# Fitting a nanobody to a DNA alkylation repair protein

A surface that mixes oily and charged side chains poses a chemical problem. Covering the nonpolar groups is favorable, but it can also strip water from nearby charges, which then need partners. The largely helical site considered here, on a DNA alkylation repair protein from Pseudomonadota, is such a surface.

Target sequence: MKEANILTRKLINLFPEVEVRNTAKSILDSYGVESYEQEPVRVRLAIIKLSGSDIEELRKTTKAAKKDFRDILSWAEYPRQSIKWSFTNGLKNKKLAKKDRAEYKKWLNTY

Starting nanobody: QVQLQESGGGLVQPGGSLRLSCAASGFTFGNYVVSWVRQAPGEGREWVSAIMWSTGDTYYADSVKGRFTIARDNVKNTLYLLMDSLKSDDTAVYYCARYFGFNVAEGSVDIWGQGTQVTVSS

Co-folded model of the target and the binder:
């Protein structure tokens, strides 16, 4: 599956040391164990986009995905559309959504 | 230890400038929202400015627009606040804050800094 290959390449780039990468994989693989945890490869990609190379952020983000994976997808794939403000009205529109989607597609295709 | 450490505060005259820094140790800011929040004596916390770490998009409270600039250095894992045209109303302890998620509200802060005092006085 193309996304699974992208995930593998991202993990190698983010965690070049084998032991750290194995720990990251173990954390990510904990998502998708329950029957209601959908789209495991897409969600795991979203998790690593949000957490980067920080294992503790990866743990925290994986836990959040197990609670509600839709938040993780929204944050990773549509960050501008996801932001909420207590002080100002956030603007949600097709231009911002298109920009978010284009940037996510670029991230998927970058080594 | 996971910490945010602010620096760069001090005493400055009205119309003066300061540059605040916030360095992360023991973690990275990730790709969430990071902000400056200030608290004057006897007042509640007031959101000042925010940056969406992944995109670089910046946001400002109306009270500081045109005077303050938020910036990031991803390599140094450091957040900045450049403050120009300072007024006595800007006197406060300034905190940096990392949000888990994209809801910019006090209850969504997962890591607070220790704070740095800015005093604007003649």
């Amino acid at each position: 599956m193309k996304e699974a290959n992208i995930l593998t390449r991202k993990l190698i780039n983010l965690f070049p040391e084998v032991e750290v990468r194995n720990t990251a994989k173990s954390i990510l693989d904990s998502y998708g164990v329950e029957s209601y945890e959908q789209e495991p490869v897409r969600v795991r990609l979203a998790i690593i986009k949000l957490s980067g190379s920080d294992i503790e952020e990866l743990r925290k983000t994986t836990k959040a995905a197990k609670k509600d994976f839709r938040d993780i997808l929204s944050w990773a794939e549509y960050p501008r559309q996801s932001i909420k403000w207590s002080f100002t009205n956030g603007l949600k529109n097709k231009k911002l959504a298109k920009k978010d989607r284009a940037e996510y597609k670029k991230w998927l295709n970058t080594y | 230890q996971v910490q945010l450490q602010e620096s760069g505060g001090g005493l400055v005259q009205p119309g003066g400038s300061l540059r605040l820094s916030c360095a992360a140790s023991g973690f990275t800011f990730g790709n969430y929202v990071v902000s400056w929040v200030r608290q004057a004596p006897g007042e509640g916390r007031e959101w000042v400015s925010a940056i969406m770490w992944s995109t670089g998009d910046t946001y400002y409270a109306d009270s500081v627009k045109g005077r303050f600039t938020i910036a990031r250095d991803n390599v140094k894992n450091t957040l900045y606040l450049l403050m120009d045209s300072l007024k006595s109303d800007d006197t406060a302890v300034y905190y940096c804050a990392r949000y888990f998620g994209f809801n910019v509200a006090e209850g969504s802060v997962d890591i607070w800094g220790q704070g740095t005092q800015v005093t604007v006085s003649s």

All structures were predicted, and every statement about binding rests on a computed assessment of the interface rather than a measurement. Residues are numbered sequentially along each chain, without an antibody numbering scheme.

At the start, the binder's CDR1 loop lay near target L50, CDR2 met target R80 and I83, and CDR3 stretched from target E57 to S86. Each variant was made from, and compared with, the best design so far, called the parent.

## 1. R98H

Binder R98, in CDR3, formed a salt bridge with target E57 but sat near the like charge of target K60. Histidine here left predicted affinity about the same, and the parent was kept. The nanobody adopted a different pose, in which H98 had no consistent partner. Losing an attraction and a repulsion together may have balanced out.

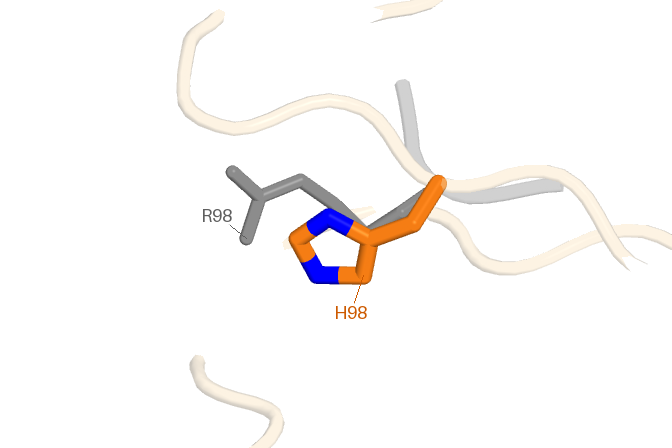
R98H, with the old binder laid onto the new pose, the old side chain gray and the new one orange; target residues, blue in close-ups, are too distant to appear. Dashes in these pictures mark polar contacts in a single prediction; the text goes by what most predictions agree on, which may be fewer bonds.

## 2. Y32H

In CDR1, Y32 rested against target L50 and W75 and hydrogen-bonded to T61. Variant Y32H was predicted to be affinity-enhancing and became the parent. H32 hydrogen-bonded to target E57, while binder T28 lost its backbone hydrogen bond to target D54. A compact polar ring may suit this acidic neighbor better than tyrosine did.

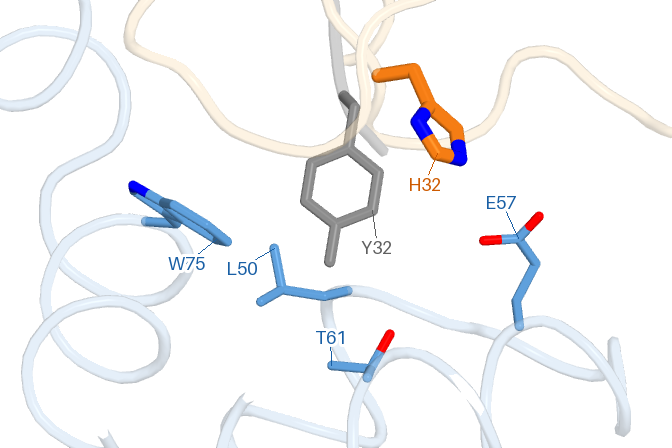
Y32H with target L50, E57, T61 and W75.

## 3. Y59S

The ring of Y59, in CDR2, lay against target I83. The Y59S mutation spared predicted affinity without improving it and was not carried forward. Serine touched target W85, binder T55 replaced M52 against target P79, and binder N103 reached target K84. These adjustments may have compensated for the missing ring.

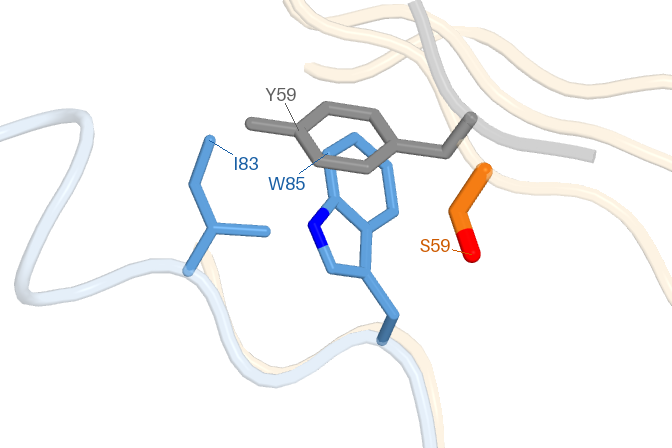
Y59S with target I83 and W85.

## 4. V104W

V104, in CDR3, made nonpolar contact with target W85. Substituting tryptophan lowered predicted affinity, so valine stayed. The variant could not be placed reliably on the target, leaving no new contacts to interpret. The rigid indole may simply have been too large.

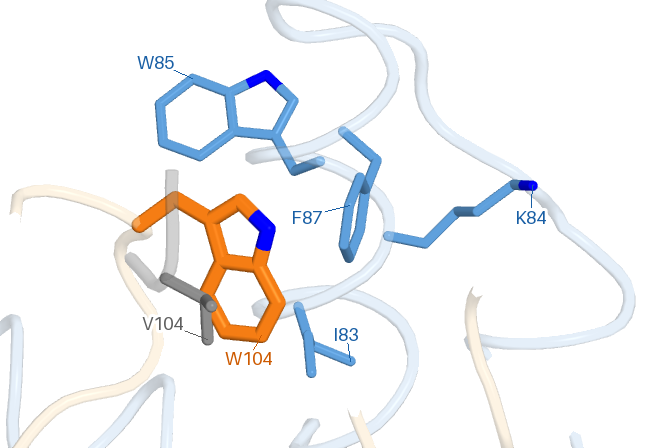
V104W with target I83, K84, W85 and F87.

## 5. T55W

T55, in CDR2, leaned against target R80. Variant T55W was computed to be affinity-lowering and was set aside. The tryptophan lay on target P79 instead. Aromatic rings often pack well against proline, but here that contact apparently did not repay the loss of threonine's fit beside the arginine.

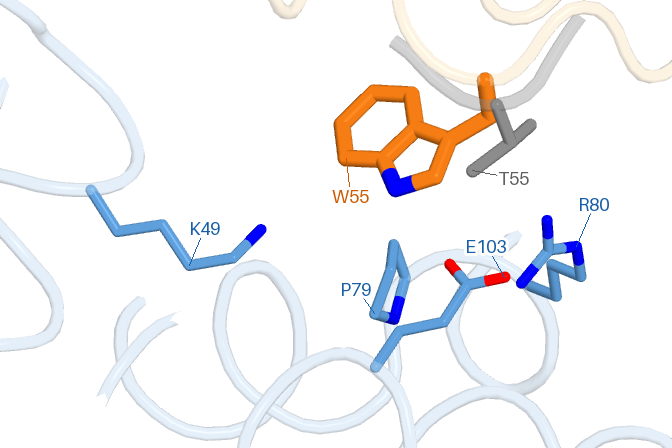
T55W with target K49, P79, R80 and E103.

## 6. M52E

M52, in CDR2, nestled among target P79, R80 and I83. The M52E mutation severely compromised predicted affinity, and no dependable binding pose emerged. Although the target arginine offered a possible salt bridge, the cost of dehydrating a carboxylate beside proline and isoleucine probably dominated.

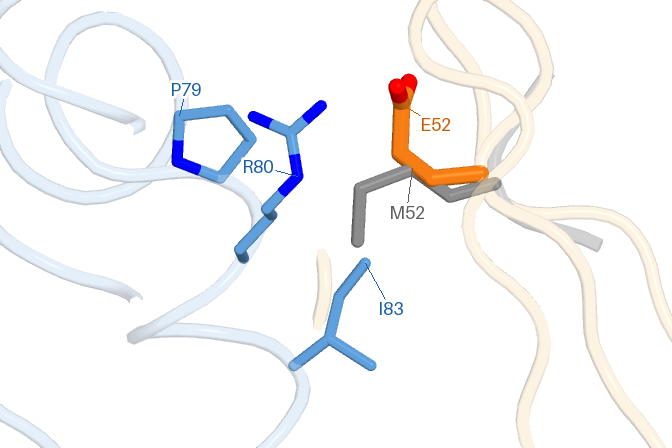
M52E with target P79, R80 and I83.

## 7. V33W

The small, branched V33 of CDR1 touched target I83. Tryptophan in its place sharply lowered predicted affinity. The arrangement of the complex became uncertain, so contacts could not explain the loss. Crowding is plausible, since binder M52, Y59 and F102 already converged on the same isoleucine.

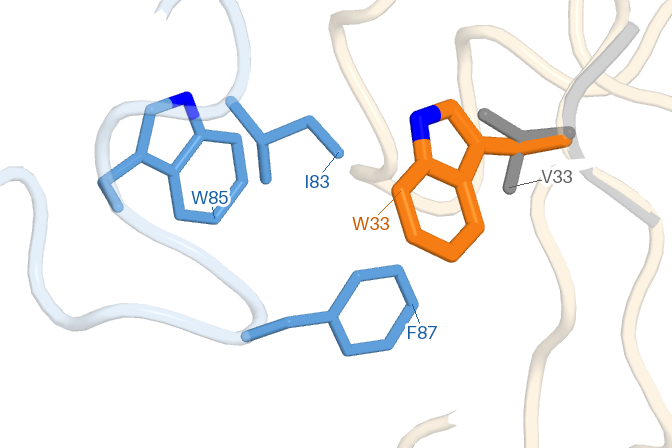
V33W with target I83, W85 and F87.

## 8. N31V

N31, in CDR1, hydrogen-bonded to the backbone of target K49 and touched L50. Variant N31V was predicted to be strongly affinity-lowering, and its position on the target was unresolved. Valine is close to asparagine in size but has no side-chain hydrogen-bonding group, which suggests that the amide mattered.

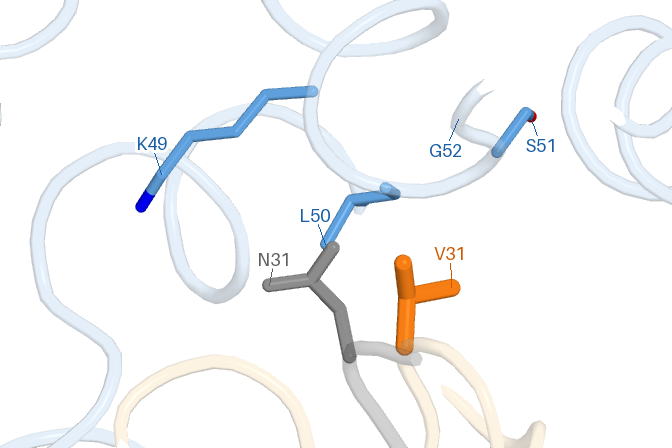
N31V with target K49, L50, S51 and G52.

## 9. M52R

Arginine replaced binder M52, whose flexible side chain had contacted target P79, R80 and I83. The mutation greatly compromised modelled affinity and gave no trustworthy pose. Repulsion from target R80 may have contributed, but with both charges faring badly, the simpler inference is that this spot prefers a nonpolar occupant. The parent still carried only Y32H.

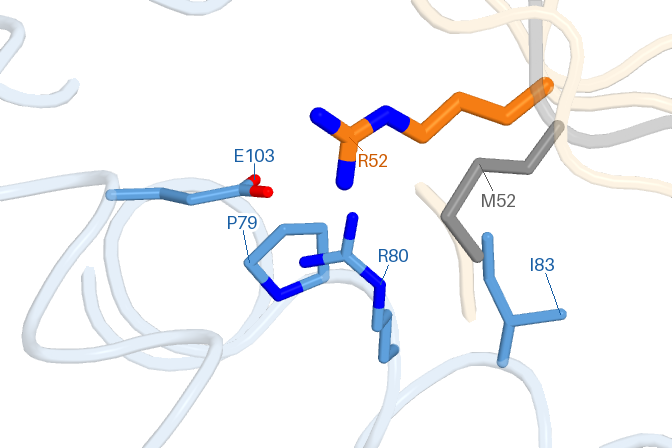
M52R with target P79, R80, I83 and E103.

## 10. F102Y and A105R

Two CDR3 residues changed together. F102 had contacted target W75, P79, S82 and I83 and made a backbone-to-backbone hydrogen bond with K84, while binder A105 had touched target S86. Together, F102Y and A105R raised predicted affinity, and both entered the parent.

Y102 lay against target L50, W75, P79 and I83, R105 found no lasting partner, and binder V104 gained contact with target F87. The tyrosine's reach across the nonpolar patch is a possible explanation, but neither mutation was tested alone, so the credit cannot be assigned.

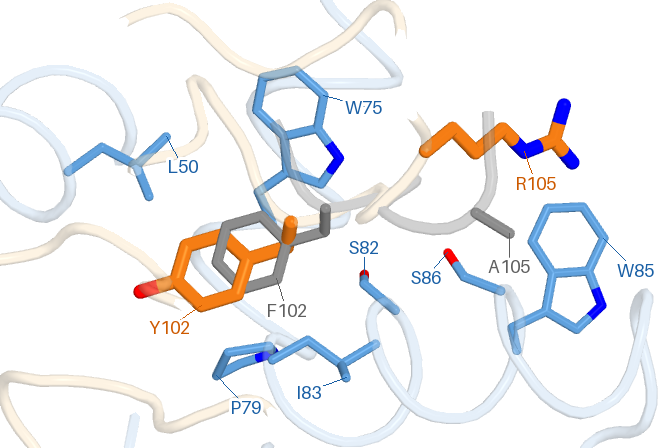
F102Y and A105R with target L50, W75, P79, S82, I83, W85 and S86.

## 11. M52V

Binder M52 still spanned target P79, R80 and I83 when it was changed to valine. This variant was computed to be strongly affinity-lowering. V52 reached only target I83, and a new contact between binder Y102 and target S82 did not compensate. Taken with the charged replacements, this suggests that the position needs methionine's length as well as its nonpolar character.

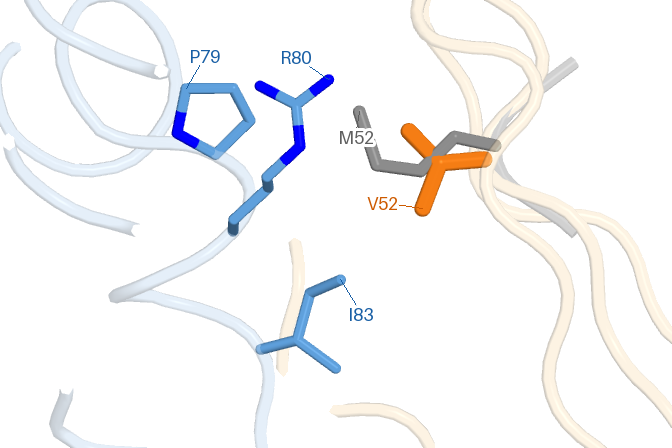
M52V with target P79, R80 and I83.

## 12. R98H and Y102D

Binder R98 paired with target E57 near K60, and binder Y102 covered target L50, W75, P79 and I83. The combination of R98H and Y102D severely compromised predicted affinity and was dropped. In a different pose, H98 had no stable contact and D102 only grazed target D71.

Because R98H alone had been neutral, the likelier cause was exchanging an aromatic ring for a small acid on a nonpolar patch. That earlier test used another parent, however, so a contribution from H98 remains possible.

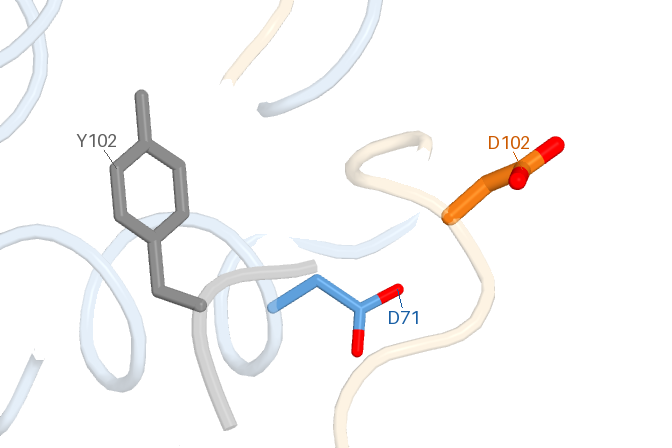
Y102D with target D71, the old binder laid onto the new pose.

## 13. D57Q

Binder D57, in CDR2, lay against target R80 and formed a salt bridge with it. Changing it to glutamine lowered predicted affinity by a large margin. Q57 made only marginal contact with the arginine, and binder H32 lost its hydrogen bond to target E57. A neutral amide apparently could not stand in for the negative charge.

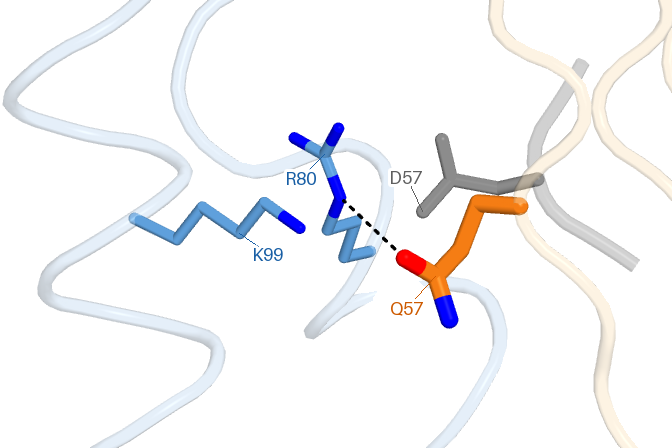
D57Q with target R80 and K99.

## 14. N103Y

Binder N103, in CDR3, hydrogen-bonded to target S86. Variant N103Y was predicted to be affinity-enhancing and became the parent. Y103 packed against target D71, W75 and S82 and hydrogen-bonded to D71, while binder Y102 gained a backbone-to-backbone hydrogen bond with target I83. Tyrosine probably helped by covering more surface while retaining a polar tip.

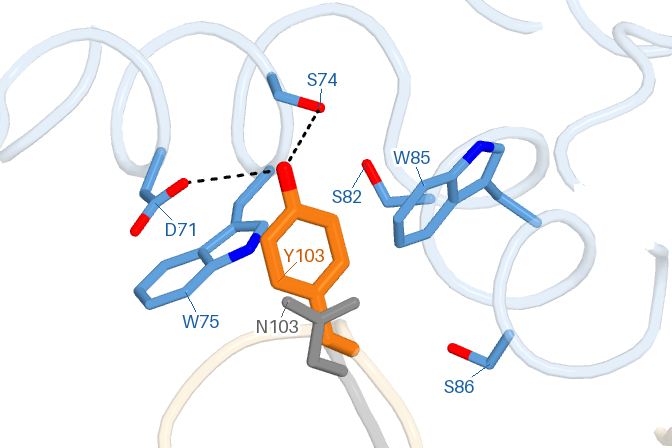
N103Y with target D71, S74, W75, S82, W85 and S86.

## 15. Y103M

Methionine then replaced binder Y103, which had contacted target D71, W75 and S82. The mutation greatly compromised computed affinity, so tyrosine stayed. M103 touched target S82 and W85 but no longer met D71 or W75. Hydrophobicity alone seemed insufficient, as methionine offers neither a flat ring nor a hydroxyl.

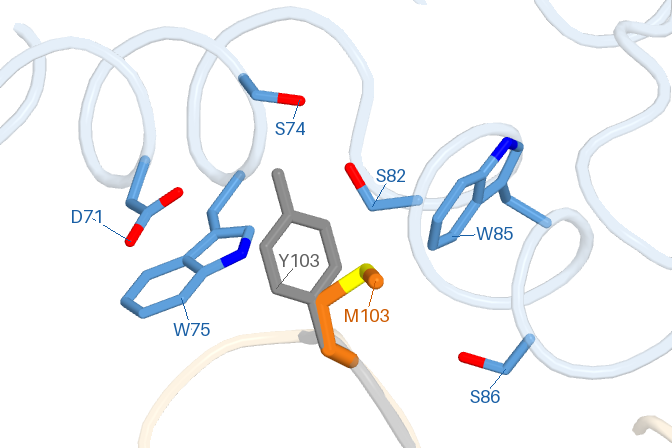
Y103M with target D71, S74, W75, S82, W85 and S86.

## 16. Y59V

Binder Y59 still rested on target I83. Valine here sharply lowered predicted affinity and was not kept. V59 touched target I83 and F87, but the pose shifted. Binder V33 and M52 left target I83 for W75, with V33 also meeting target F87, and binder F100 lost target W75.

Since serine had been tolerated, loss of the ring alone is a poor explanation. The branched valine may have favored a poorer alignment, or this later parent may have been less able to adjust.

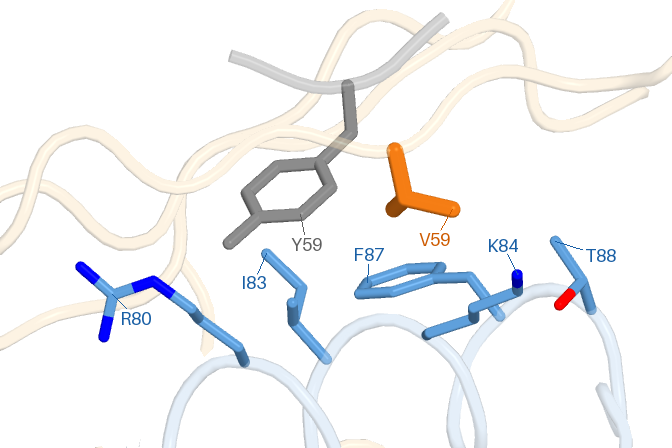
Y59V with target R80, I83, K84, F87 and T88.

## 17. V104L

In this parent, binder V104 touched target F87 and made a backbone hydrogen bond to target S86. Variant V104L was computed to be affinity-enhancing and was carried forward. L104 kept those interactions and added packing against target I83 and S86, although binder Y103 lost its hydrogen bond to target D71. Leucine plausibly supplied extra reach without the rigid bulk of the tryptophan tried earlier.

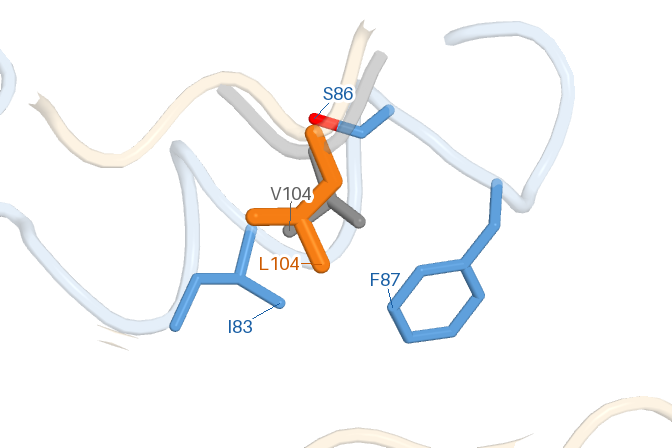
V104L with target I83, S86 and F87.

## 18. N31I

Binder N31 now hydrogen-bonded to the backbone of target K49 and L50. The N31I mutation compromised predicted affinity, and asparagine was retained. I31 lay against target S51 and E57, binder H32 lost its hydrogen bond to that glutamate, and binder Y59 gained contact with target K84. As with N31V, a hydrocarbon side chain seemed unable to replace an amide that satisfied the target's backbone.

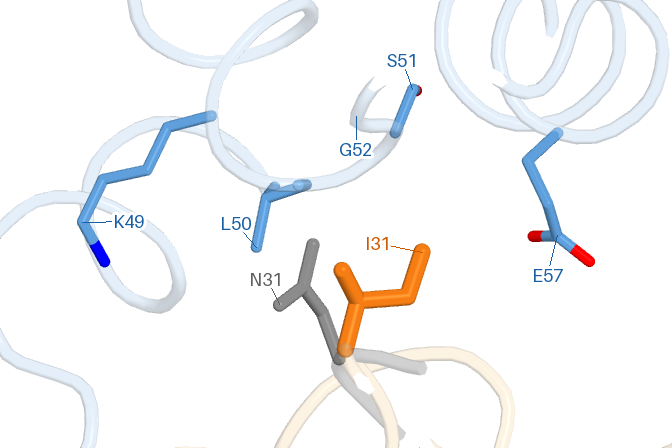
N31I with target K49, L50, S51, G52 and E57.

## 19. D110R

D110, in CDR3, formed a salt bridge with target K60. Reversing its charge with arginine greatly lowered predicted affinity, so the parent stood. R110 had no persistent target contact, and binder H32 touched target E57 without hydrogen-bonding to it. The likely cost was a broken ion pair, perhaps compounded by more positive charge near target K60 and binder R98.

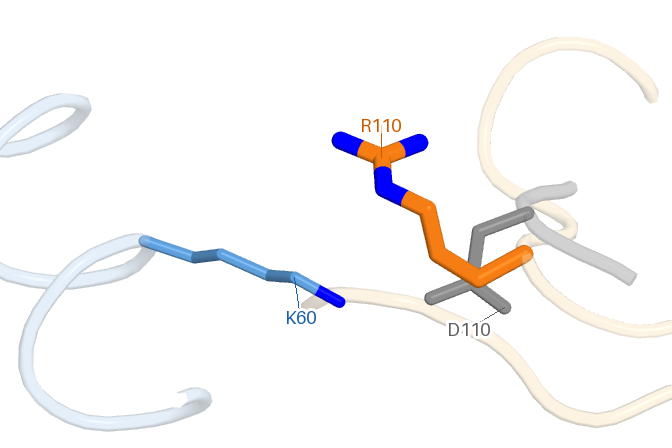
D110R with target K60.

## The resulting design

The best design was variant 17, which carried Y32H, F102Y, N103Y, V104L and A105R. Its predicted binding was far better than that of the starting nanobody, and its interface was modelled with confidence.

Final sequence: QVQLQESGGGLVQPGGSLRLSCAASGFTFGNHVVSWVRQAPGEGREWVSAIMWSTGDTYYADSVKGRFTIARDNVKNTLYLLMDSLKSDDTAVYYCARYFGYYLREGSVDIWGQGTQVTVSS

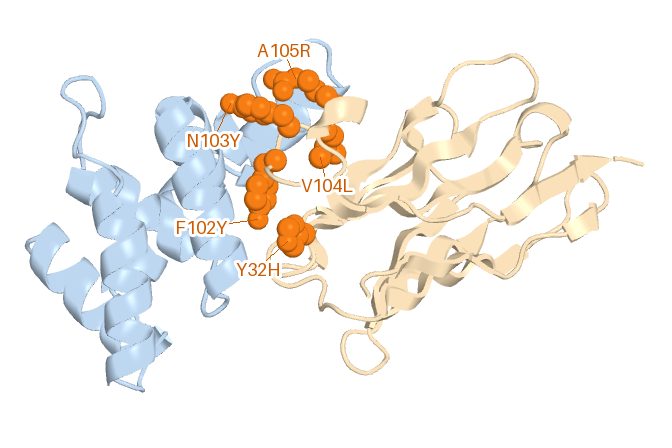
The whole final complex, with the target pale blue, the binder pale orange and the side chains that differ from the start as orange spheres.

## What this target wants from a binder

The predictions favored aromatic and aliphatic side chains over the target's W75, P79, I83 and F87. In CDR3, binder F100, Y102 and Y103 gathered around target W75, with Y103 ultimately hydrogen-bonding to target S74, while the medium-sized L104 spanned target I83 to F87. Binder position 52 did best with long, uncharged methionine, and position 33 with compact valine.

Around that core, the predictions favored matched polar partners: binder N31 for the target backbone at K49 and L50, binder H32 for target E57, and the binder's acidic D57 and D110 for target R80 and K60, respectively. Not every salt bridge appeared equally important, since binder R98 could be exchanged for histidine in the starting design.

On the binder, the predictions disfavored tryptophan at 33, 55 or 104, a charged or shortened side chain at 52, branched hydrocarbons at 31, and valine at 59. They also argued against giving up the acids at 57 and 110, the tyrosine at 103 and, probably, the aromatic ring at 102.